Researcher: How can a nanobody grip strands and loops that mix exposed backbone, small polar groups and hydrophobic side chains? The target is a type 1 periplasmic binding fold superfamily protein from the Bacteroidota/Chlorobiota group.

Target sequence: MFTTRFRSAAALAVLLGLSLTACDSGEPDVDGAGEEELITQVAITLTNADDASDSVTITASDPDGDGAGLTFSPSSITLRPGATYNGTIDLRDTINNESITEEIEEEAEEHLFRYAFAPASGGTITLTDSESDYGSADENGGDFAVGLTFRAAVASGASGSGTMSAVLYHFDDAPKTSSTATSDEIDVDIAFPVSFAAPMTAR

Starting nanobody: EVQLVESGGGLVQPGRSLTLSCAASGFTFGDYEMGWYRQAPGKQRELVAAIRSRNKAYADSVKGRFTISRDNAKNSIYLQMNSLRPEDTALYYCAAPDIEESKTYWGQGTQVTVSS

The predicted pose of the binder on its target:
């Protein structure tokens, strides 16, 4: 599920199937750059910038990696209206016991996350990292966002429940050229269930 | 112009079933999320179910009783509601969030009333 082809793209198969791109320069480590990554878990952690005890984690799991059926644990998380949360995302291949997050860090110029609340009245989400945070800023003059860390500003009027969507774009042919770029290649496409409620007042 | 049109609401007895439909038109989606929301009188709007290309999410209150599905050829989503309860009574809305534009499109809603 997390590895996706929105188009029947021989180009993706060629790029990922030709490990020569990933290995032919003698670069170390992560084969994910030249191969389709298997993503079986995606977890988001949100910590209230003004109250560290208000920290929540939600994990989406696809243990077979076959793209069929996600489960969430917990089934949803609750965010406080008007609060700002510092967010992180972690991606794993639990079948091969590998960190996909680390692979993204090594290939930061080829990846971009996008996040949004649905409905949009839930608030705004801003990416807080850049390629240089991971040592991979390219020489074309850009230091674009990645999205492994972000900030979620929950609207003061947020109420009820909705989703927080996470989309991971993959740029196979050339590094991204902006912090708002898009690609036909989407590696992650998850709607995390969220609710909005003020904390219960202690008596 | 984007349009979402819900149908299938009505008055039913507890324990019965209904199917809601939502037909979407008027734009090319950059992402595939669509969803059902509901709002009962005096309550906040809540997510019922969301669907993306290969995954679904459900509110705890409906998990195991409701099923969201999609027909991409008809650009439509459906909500199969089984084992309906009085607390499922609400105005049900179809929604299409657009993550790239940070915008949400809404239908007009269809009323579901579960009452003996």
């Amino acid at each position: 599920m997390f590895t996706t082809r929105f188009r029947s793209a021989a180009a993706l198969a060629v790029l990922l199937g030709l490990s020569l791109t990933a290995c032919d320069s003698g670069e170390p480590d992560v084969d994910g750059a030249g191969e389709e990554e298997l993503i079986t878990q995606v977890a988001i952690t949100l910590t209230n910038a003004d109250d560290a005890s208000d920290s929540v984690t939600i994990t989406a799991s696809d243990p077979d990696g076959d793209g069929a059926g996600l489960t969430f644990s917990p089934s949803s998380i609750t965010l406080r209206p008007g609060a700002t949360y510092n967010g992180t995302i972690d991606l794993r291949d639990t079948i091969n016991n590998e960190s996909i997050t680390e692979e993204i860090e090594e290939e930061a110029e080829e990846h971009l996350f996008r996040y949004a609340f649905a409905p949009a009245s839930g608030g705004t989400i801003t990416l807080t990292d850049s390629e240089s945070d991971y040592g991979s800023a390219d020489e074309n003059g850009g230091d674009f966002a990645v999205g492994l860390t972000f900030r979620a500003a929950v609207a003061s009027g947020a109420s009820g429940s909705g989703t927080m969507s996470a989309v991971l774009y993959h740029f196979d042919d050339a590094p991204k050229t902006s912090s708002t770029a898009t690609s036909d290649e989407i590696d992650v496409d998850i709607a995390f269930p969220v609710s909005f409620a003020a904390p219960m007042t202690a008596r | 112009e984007v349009q979402l049109v819900e149908s299938g609401g009505g008055l039913v007895q507890p324990g019965r079933s209904l199917t809601l439909s939502c037909a979407a038109s008027g734009f090319t989606f950059g992402d595939y999320e669509m969803g059902w929301y509901r709002q009962a009188p005096g309550k906040q709007r809540e997510l019922v179910a969301a669907i993306r290309s290969r995954n679904k999410a459900y509110a705890d209150s409906v998990k195991g009783r409701f099923t969201i599905s999609r027909d991409n050829a008809k650009n439509s989503i459906y909500l199969q509601m089984n084992s309906l309860r009085p607390e499922d009574t609400a105005l049900y809305y179809c929604a299409a969030p657009d993550i790239e534009e940070s915008k949400t499109y809404w239908g007009q809603g269809t009323q579901v009333t579960v009452s003996s």

Modeller: It has to pair polar groups while covering nonpolar ones. All structures and outcomes here are computed predictions, not measurements. Numbering is sequential along each chain, not by an antibody scheme, and residues are the binder's unless marked as the target's.

Researcher: What does Ser53Asp+Ala57Gly do in CDR2?

Modeller: Ser53 grazes target Asp189, and Ala57 rests against target Phe72 and Pro193. Predicted binding is much weaker, so the parent sequence stays. Neither new residue holds a contact, and the binder shifts. Charge repulsion and the missing methyl group may both contribute.

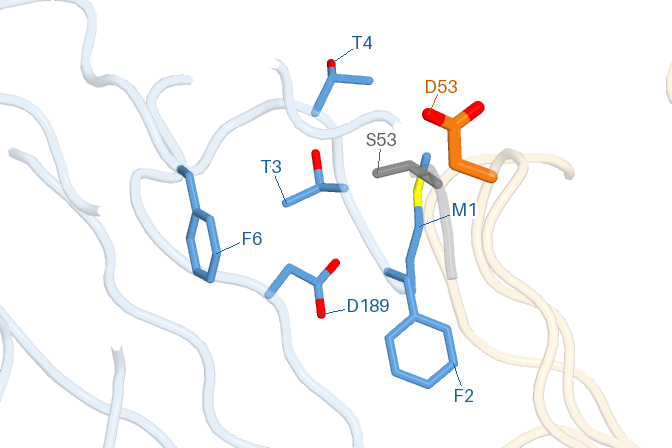
Ser53Asp near target Asp189 and Phe2, with the old side chain gray, the new one orange and target residues blue. The close-ups each come from a single predicted structure, whose polar contacts are dashed; the discussion ignores those that don't recur across predictions.

Researcher: And Arg52Lys+Ala57Ile?

Modeller: Arg52, in CDR2, forms a salt bridge with target Asp189 and touches target Ile190 and Ala191; Ala57 meets target Phe72 and Pro193. This candidate is predicted to bind better and becomes the parent sequence. Lys52 keeps arginine's contacts, while Ile57 adds target Ala191. Fuller hydrophobic coverage is a plausible reason, though neither mutation is isolated.

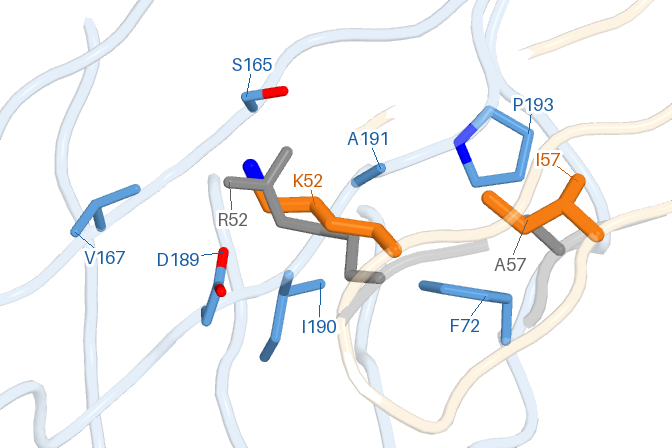
Arg52Lys+Ala57Ile with target Phe72, Asp189, Ala191 and Pro193.

Researcher: How about Asn55Gly+Ser102Thr?

Modeller: Asn55, in CDR2, hydrogen-bonds to the target's loop backbone at Gly67, Gly69 and Leu70. Ser102, in CDR3, hardly reaches target Ala120. The pair is expected to hurt greatly and is dropped. Thr102 remains peripheral, but Gly55 loses those hydrogen bonds, the likelier cause.

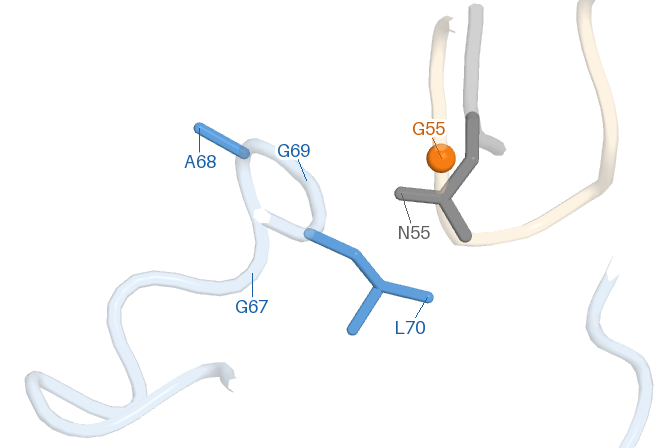
Asn55Gly beside the target loop from Gly67 to Leu70.

Researcher: What happens with Ser53Val+Arg54Lys?

Modeller: Ser53 brushes target Asp189, while Arg54 bonds to the backbone of target Asp66 and leans on target Ala68. The mutations are predicted to destabilize the complex severely and are not kept. Val53 gains nothing, Lys54 touches target Gly67 instead, and Asn55 loses its bond to target Leu70. Either mutation could disturb how CDR2 meets this loop.

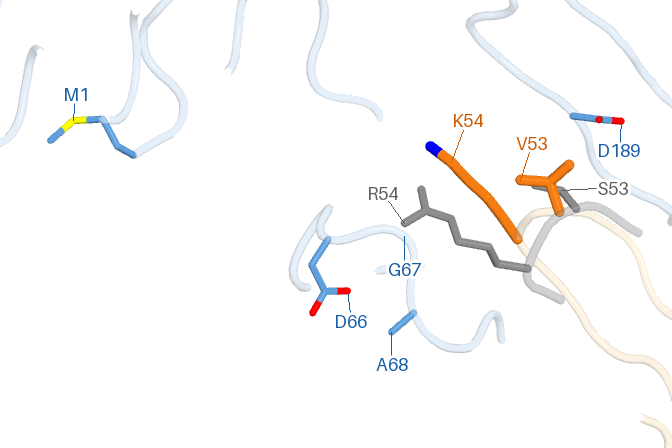
Ser53Val+Arg54Lys with target Asp66, Gly67, Ala68 and Asp189.

Researcher: And Glu33Thr+Asn55Gln?

Modeller: Glu33, in CDR1, hydrogen-bonds to target Thr163 and Ser165, and Asn55 holds the target's glycine-rich loop. This candidate is predicted to bind far worse and is discarded. Its placement is too uncertain to assign contacts. Shortening one polar side chain and lengthening another might misalign both.

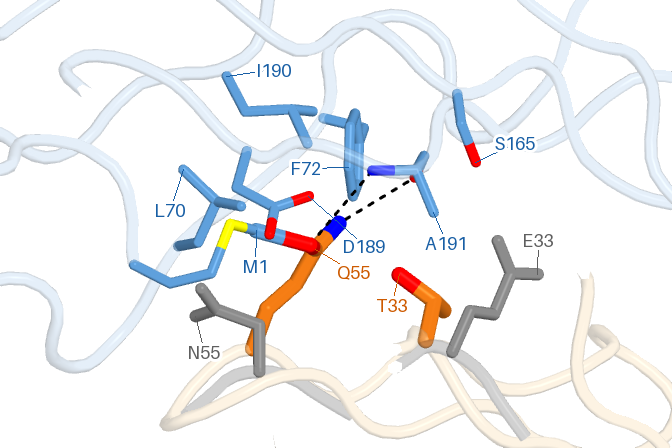
Glu33Thr+Asn55Gln with target Leu70, Phe72 and Ser165.

Researcher: What about Met34Thr+Pro97Leu?

Modeller: Met34, in CDR1, has no lasting target contact; Pro97, in CDR3, sits against target Ala118. The pair is predicted to stabilize the complex and joins the parent sequence. Leu97 spreads across target Ala116, Phe117 and Ala118, and framework Arg45 and Asp60 gain hydrogen bonds to target Ser161 and Ser75, respectively. Broader strand coverage probably helps, although Thr34, still out of contact, could act indirectly.

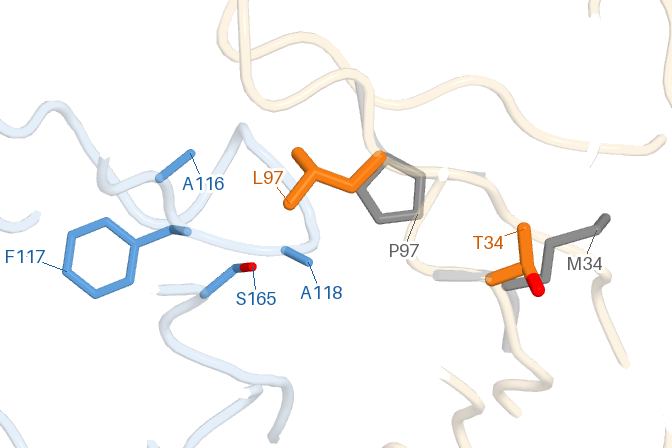
Met34Thr+Pro97Leu with target Ala116, Phe117 and Ala118.

Researcher: How does Gly30Ser+Glu100Leu fare?

Modeller: Gly30, in CDR1, lies off the interface. Glu100, in CDR3, hydrogen-bonds to target Tyr169 and, through its backbone, to target Arg114. Predicted binding is about the same, so the parent sequence stands. Ser30 stays clear, while Leu100 keeps the backbone bond and nestles against target Arg114, Tyr169 and Thr182. That packing may offset the lost hydrogen bond.

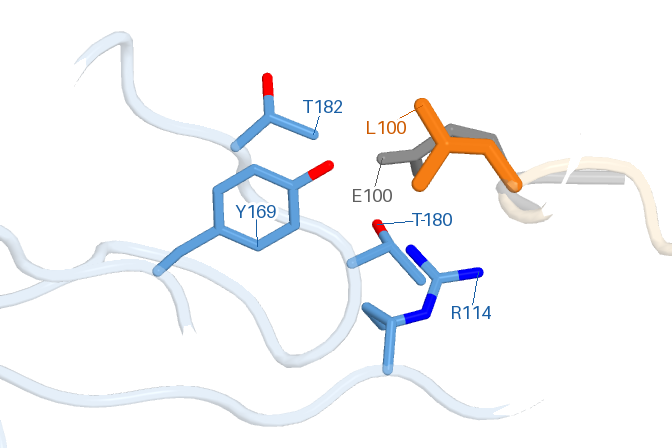
Glu100Leu among target Arg114, Tyr169 and Thr182.

Researcher: And Gly30Ser+Asp31Glu?

Modeller: Neither CDR1 residue engages the target steadily. The pair is expected neither to help nor to hurt, and is not adopted. Framework Leu47 gains a backbone pairing with target Ser161, but the new side chains find no partner, which probably explains the indifference.

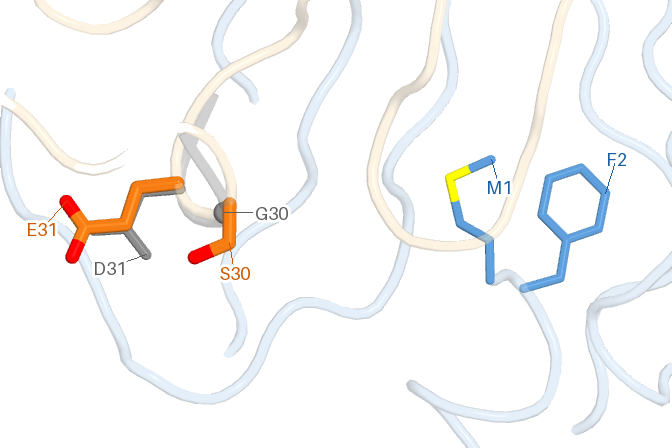
Gly30Ser+Asp31Glu with target Met1 and Phe2.

Researcher: What if the charge goes, with Gly30Ala+Asp31Ser?

Modeller: Again, the original residues have no regular target partner. Predicted binding is essentially unchanged, and the parent sequence remains. Ala30 and Ser31 also stay out of contact, suggesting that this charge matters little.

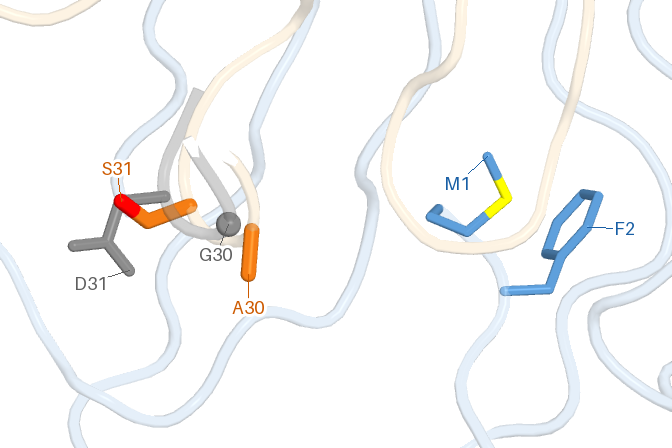
Gly30Ala+Asp31Ser with target Met1 and Phe2.

Researcher: What does Glu33Asp+Leu97Met do?

Modeller: Glu33 bridges target Thr163 and Ser165, and Leu97 covers target Ala116 through Ala118. Predicted binding is weaker, so both residues stay. Asp33 bonds only to target Ser165 and sits near the like charge of target Asp189, while Met97 touches only target Ala118. Shorter reach, repulsion and reduced packing could each contribute.

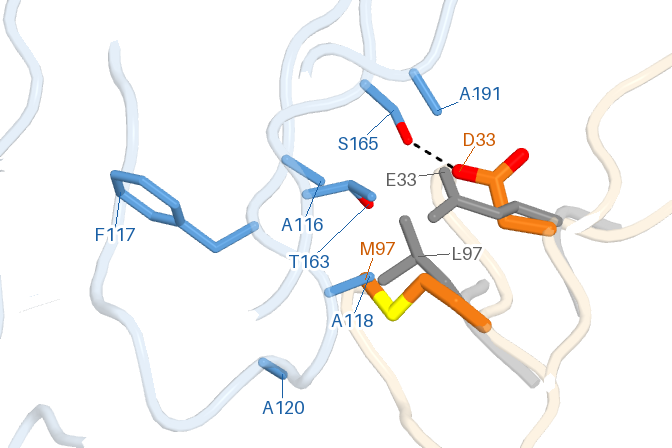
Glu33Asp+Leu97Met with target Ala116, Ala118, Thr163 and Ser165.

Researcher: And Asn55Val+Ile99Tyr?

Modeller: Asn55 now bonds to the backbone of target Gly67 and Gly69. Ile99, in CDR3, lies against target Arg114, Tyr115, Ser165 and Val167. This candidate is predicted to bind much worse and is set aside. Val55 touches target Phe2 and Leu70, but its side chain cannot hydrogen-bond. Tyr99 retains only target Ser165, and Glu100 loses its hydrogen bonds, so the ring may be too bulky here.

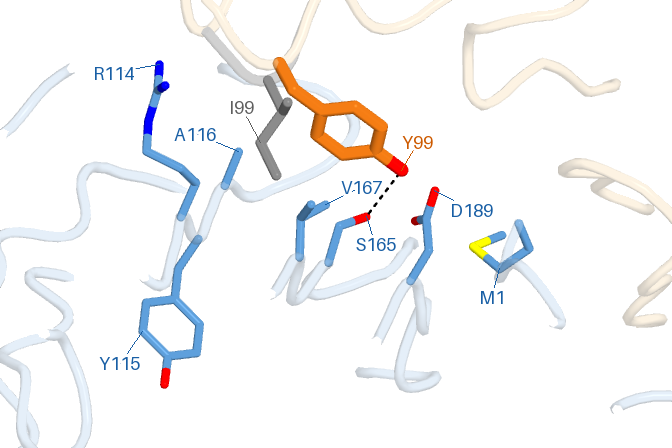
Ile99Tyr with target Arg114, Tyr115, Ser165 and Val167.

Researcher: How about Asp31Val+Ser53His?

Modeller: Asp31 has no steady partner, and Ser53 only skims target Asp189. The pair is expected to hurt and is left behind. The replacements are just as detached, so the contacts do not explain the result. An effect on loop shape is possible.

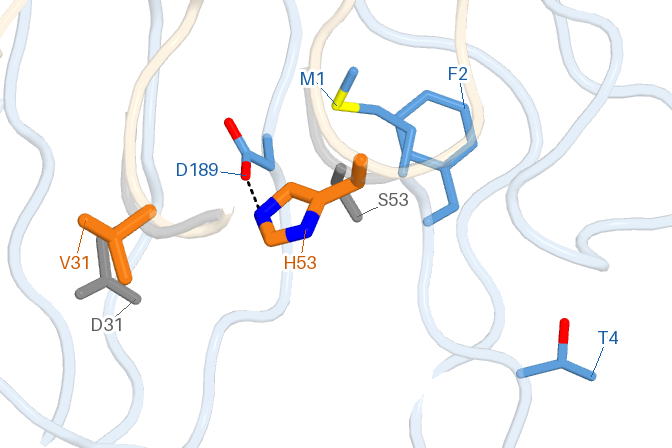
Asp31Val+Ser53His with target Met1, Phe2 and Asp189.

Researcher: What comes of Arg54Tyr+Thr104Tyr?

Modeller: Arg54 bonds to the backbone of target Asp66. Thr104, in CDR3, touches target Pro119 and bonds to the backbone of target Ala120. Predicted binding is far weaker, and the parent sequence holds. Tyr54 trades its bond for contact with target Phe6. Tyr104 covers target Phe117 through Ala120 and bonds to the former's backbone, but framework Tyr37 and Arg45 lose their bonds to the target. The ring may crowd the framework, though Tyr54 could share the blame.

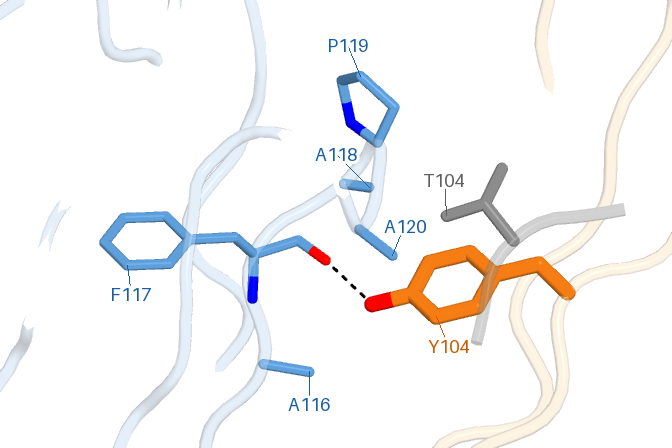
Thr104Tyr along target Ala116 through Ala120.

Researcher: And Asp31Asn+Thr104Ile?

Modeller: Asp31 is off the interface, while Thr104 engages target Pro119 and Ala120. The pair is predicted to destabilize the complex greatly and is dropped. Asn31 remains unengaged. Ile104 touches target Ala118 and Pro119 without threonine's hydrogen bond, and Arg45 and Asp60 lose theirs too. The missing hydroxyl is the likelier cause.

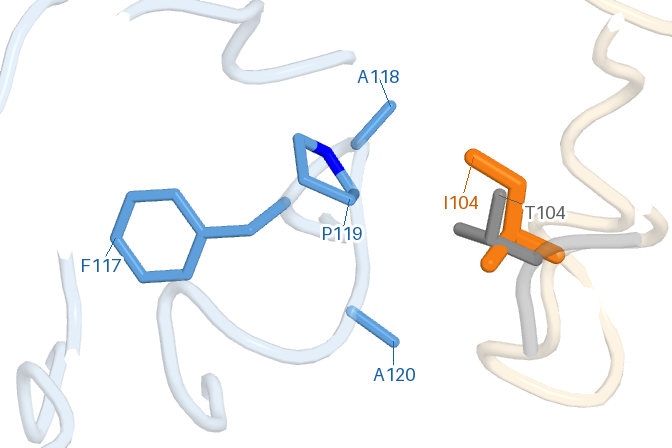
Thr104Ile beside target Ala118, Pro119 and Ala120.

Researcher: What about Arg54Lys+Lys103Glu?

Modeller: Arg54 holds the backbone of target Asp66, and Lys103, in CDR3, scarcely meets target Ala120. Predicted binding is comparable, so the parent sequence stays. Glu103 remains marginal, while Lys54 preserves the bond and touches target Gly67 and Ala68. This points toward valine as the trouble in Ser53Val+Arg54Lys, although the parent sequence and accompanying mutation differ.

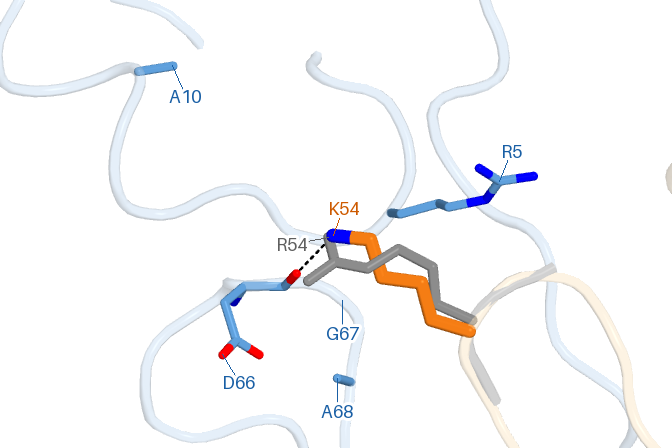
Arg54Lys with target Asp66, Gly67 and Ala68.

Researcher: Which design is best overall?

Modeller: The one carrying Met34Thr+Arg52Lys+Ala57Ile+Pro97Leu. It is predicted to bind far better than the start, with a confidently modelled interface.

Final sequence: EVQLVESGGGLVQPGRSLTLSCAASGFTFGDYETGWYRQAPGKQRELVAAIKSRNKIYADSVKGRFTISRDNAKNSIYLQMNSLRPEDTALYYCAALDIEESKTYWGQGTQVTVSS

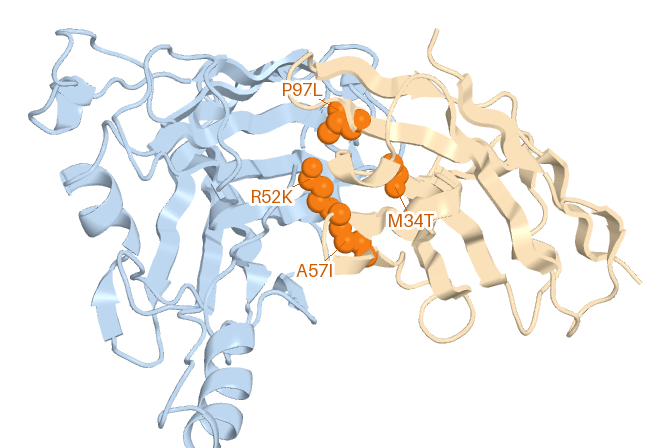
The whole final complex, with the target pale blue, the binder pale orange and side chains that differ from the start as orange spheres.

Researcher: What does this target want from a binder?

Modeller: The predictions favor branched hydrophobic side chains over the target's strands: Ile57 on target Ala191, Leu97 along target Ala116 to Ala118, and Ile99 by target Tyr115 and Val167. Around them, they favor polar groups of suitable reach: Glu33 for target Thr163 and Ser165, Asn55 and Thr104 for the target's loop backbone, a positive residue at 52 for target Asp189, and arginine or possibly lysine at 54 for target Asp66. Framework Tyr37, Gln44, Arg45, Leu47 and Trp106 extend the interface around target Pro119 and Ser161.

Because the mutations come in pairs, lessons about single positions are inferences. Positions 30, 100 and 103 appear tolerant, as does 31 for glutamate or serine. The predictions argue against replacing Ser53 or Asn55, shortening Glu33, putting tyrosine at 99, or trading the hydrogen bond of Thr104 for bulk.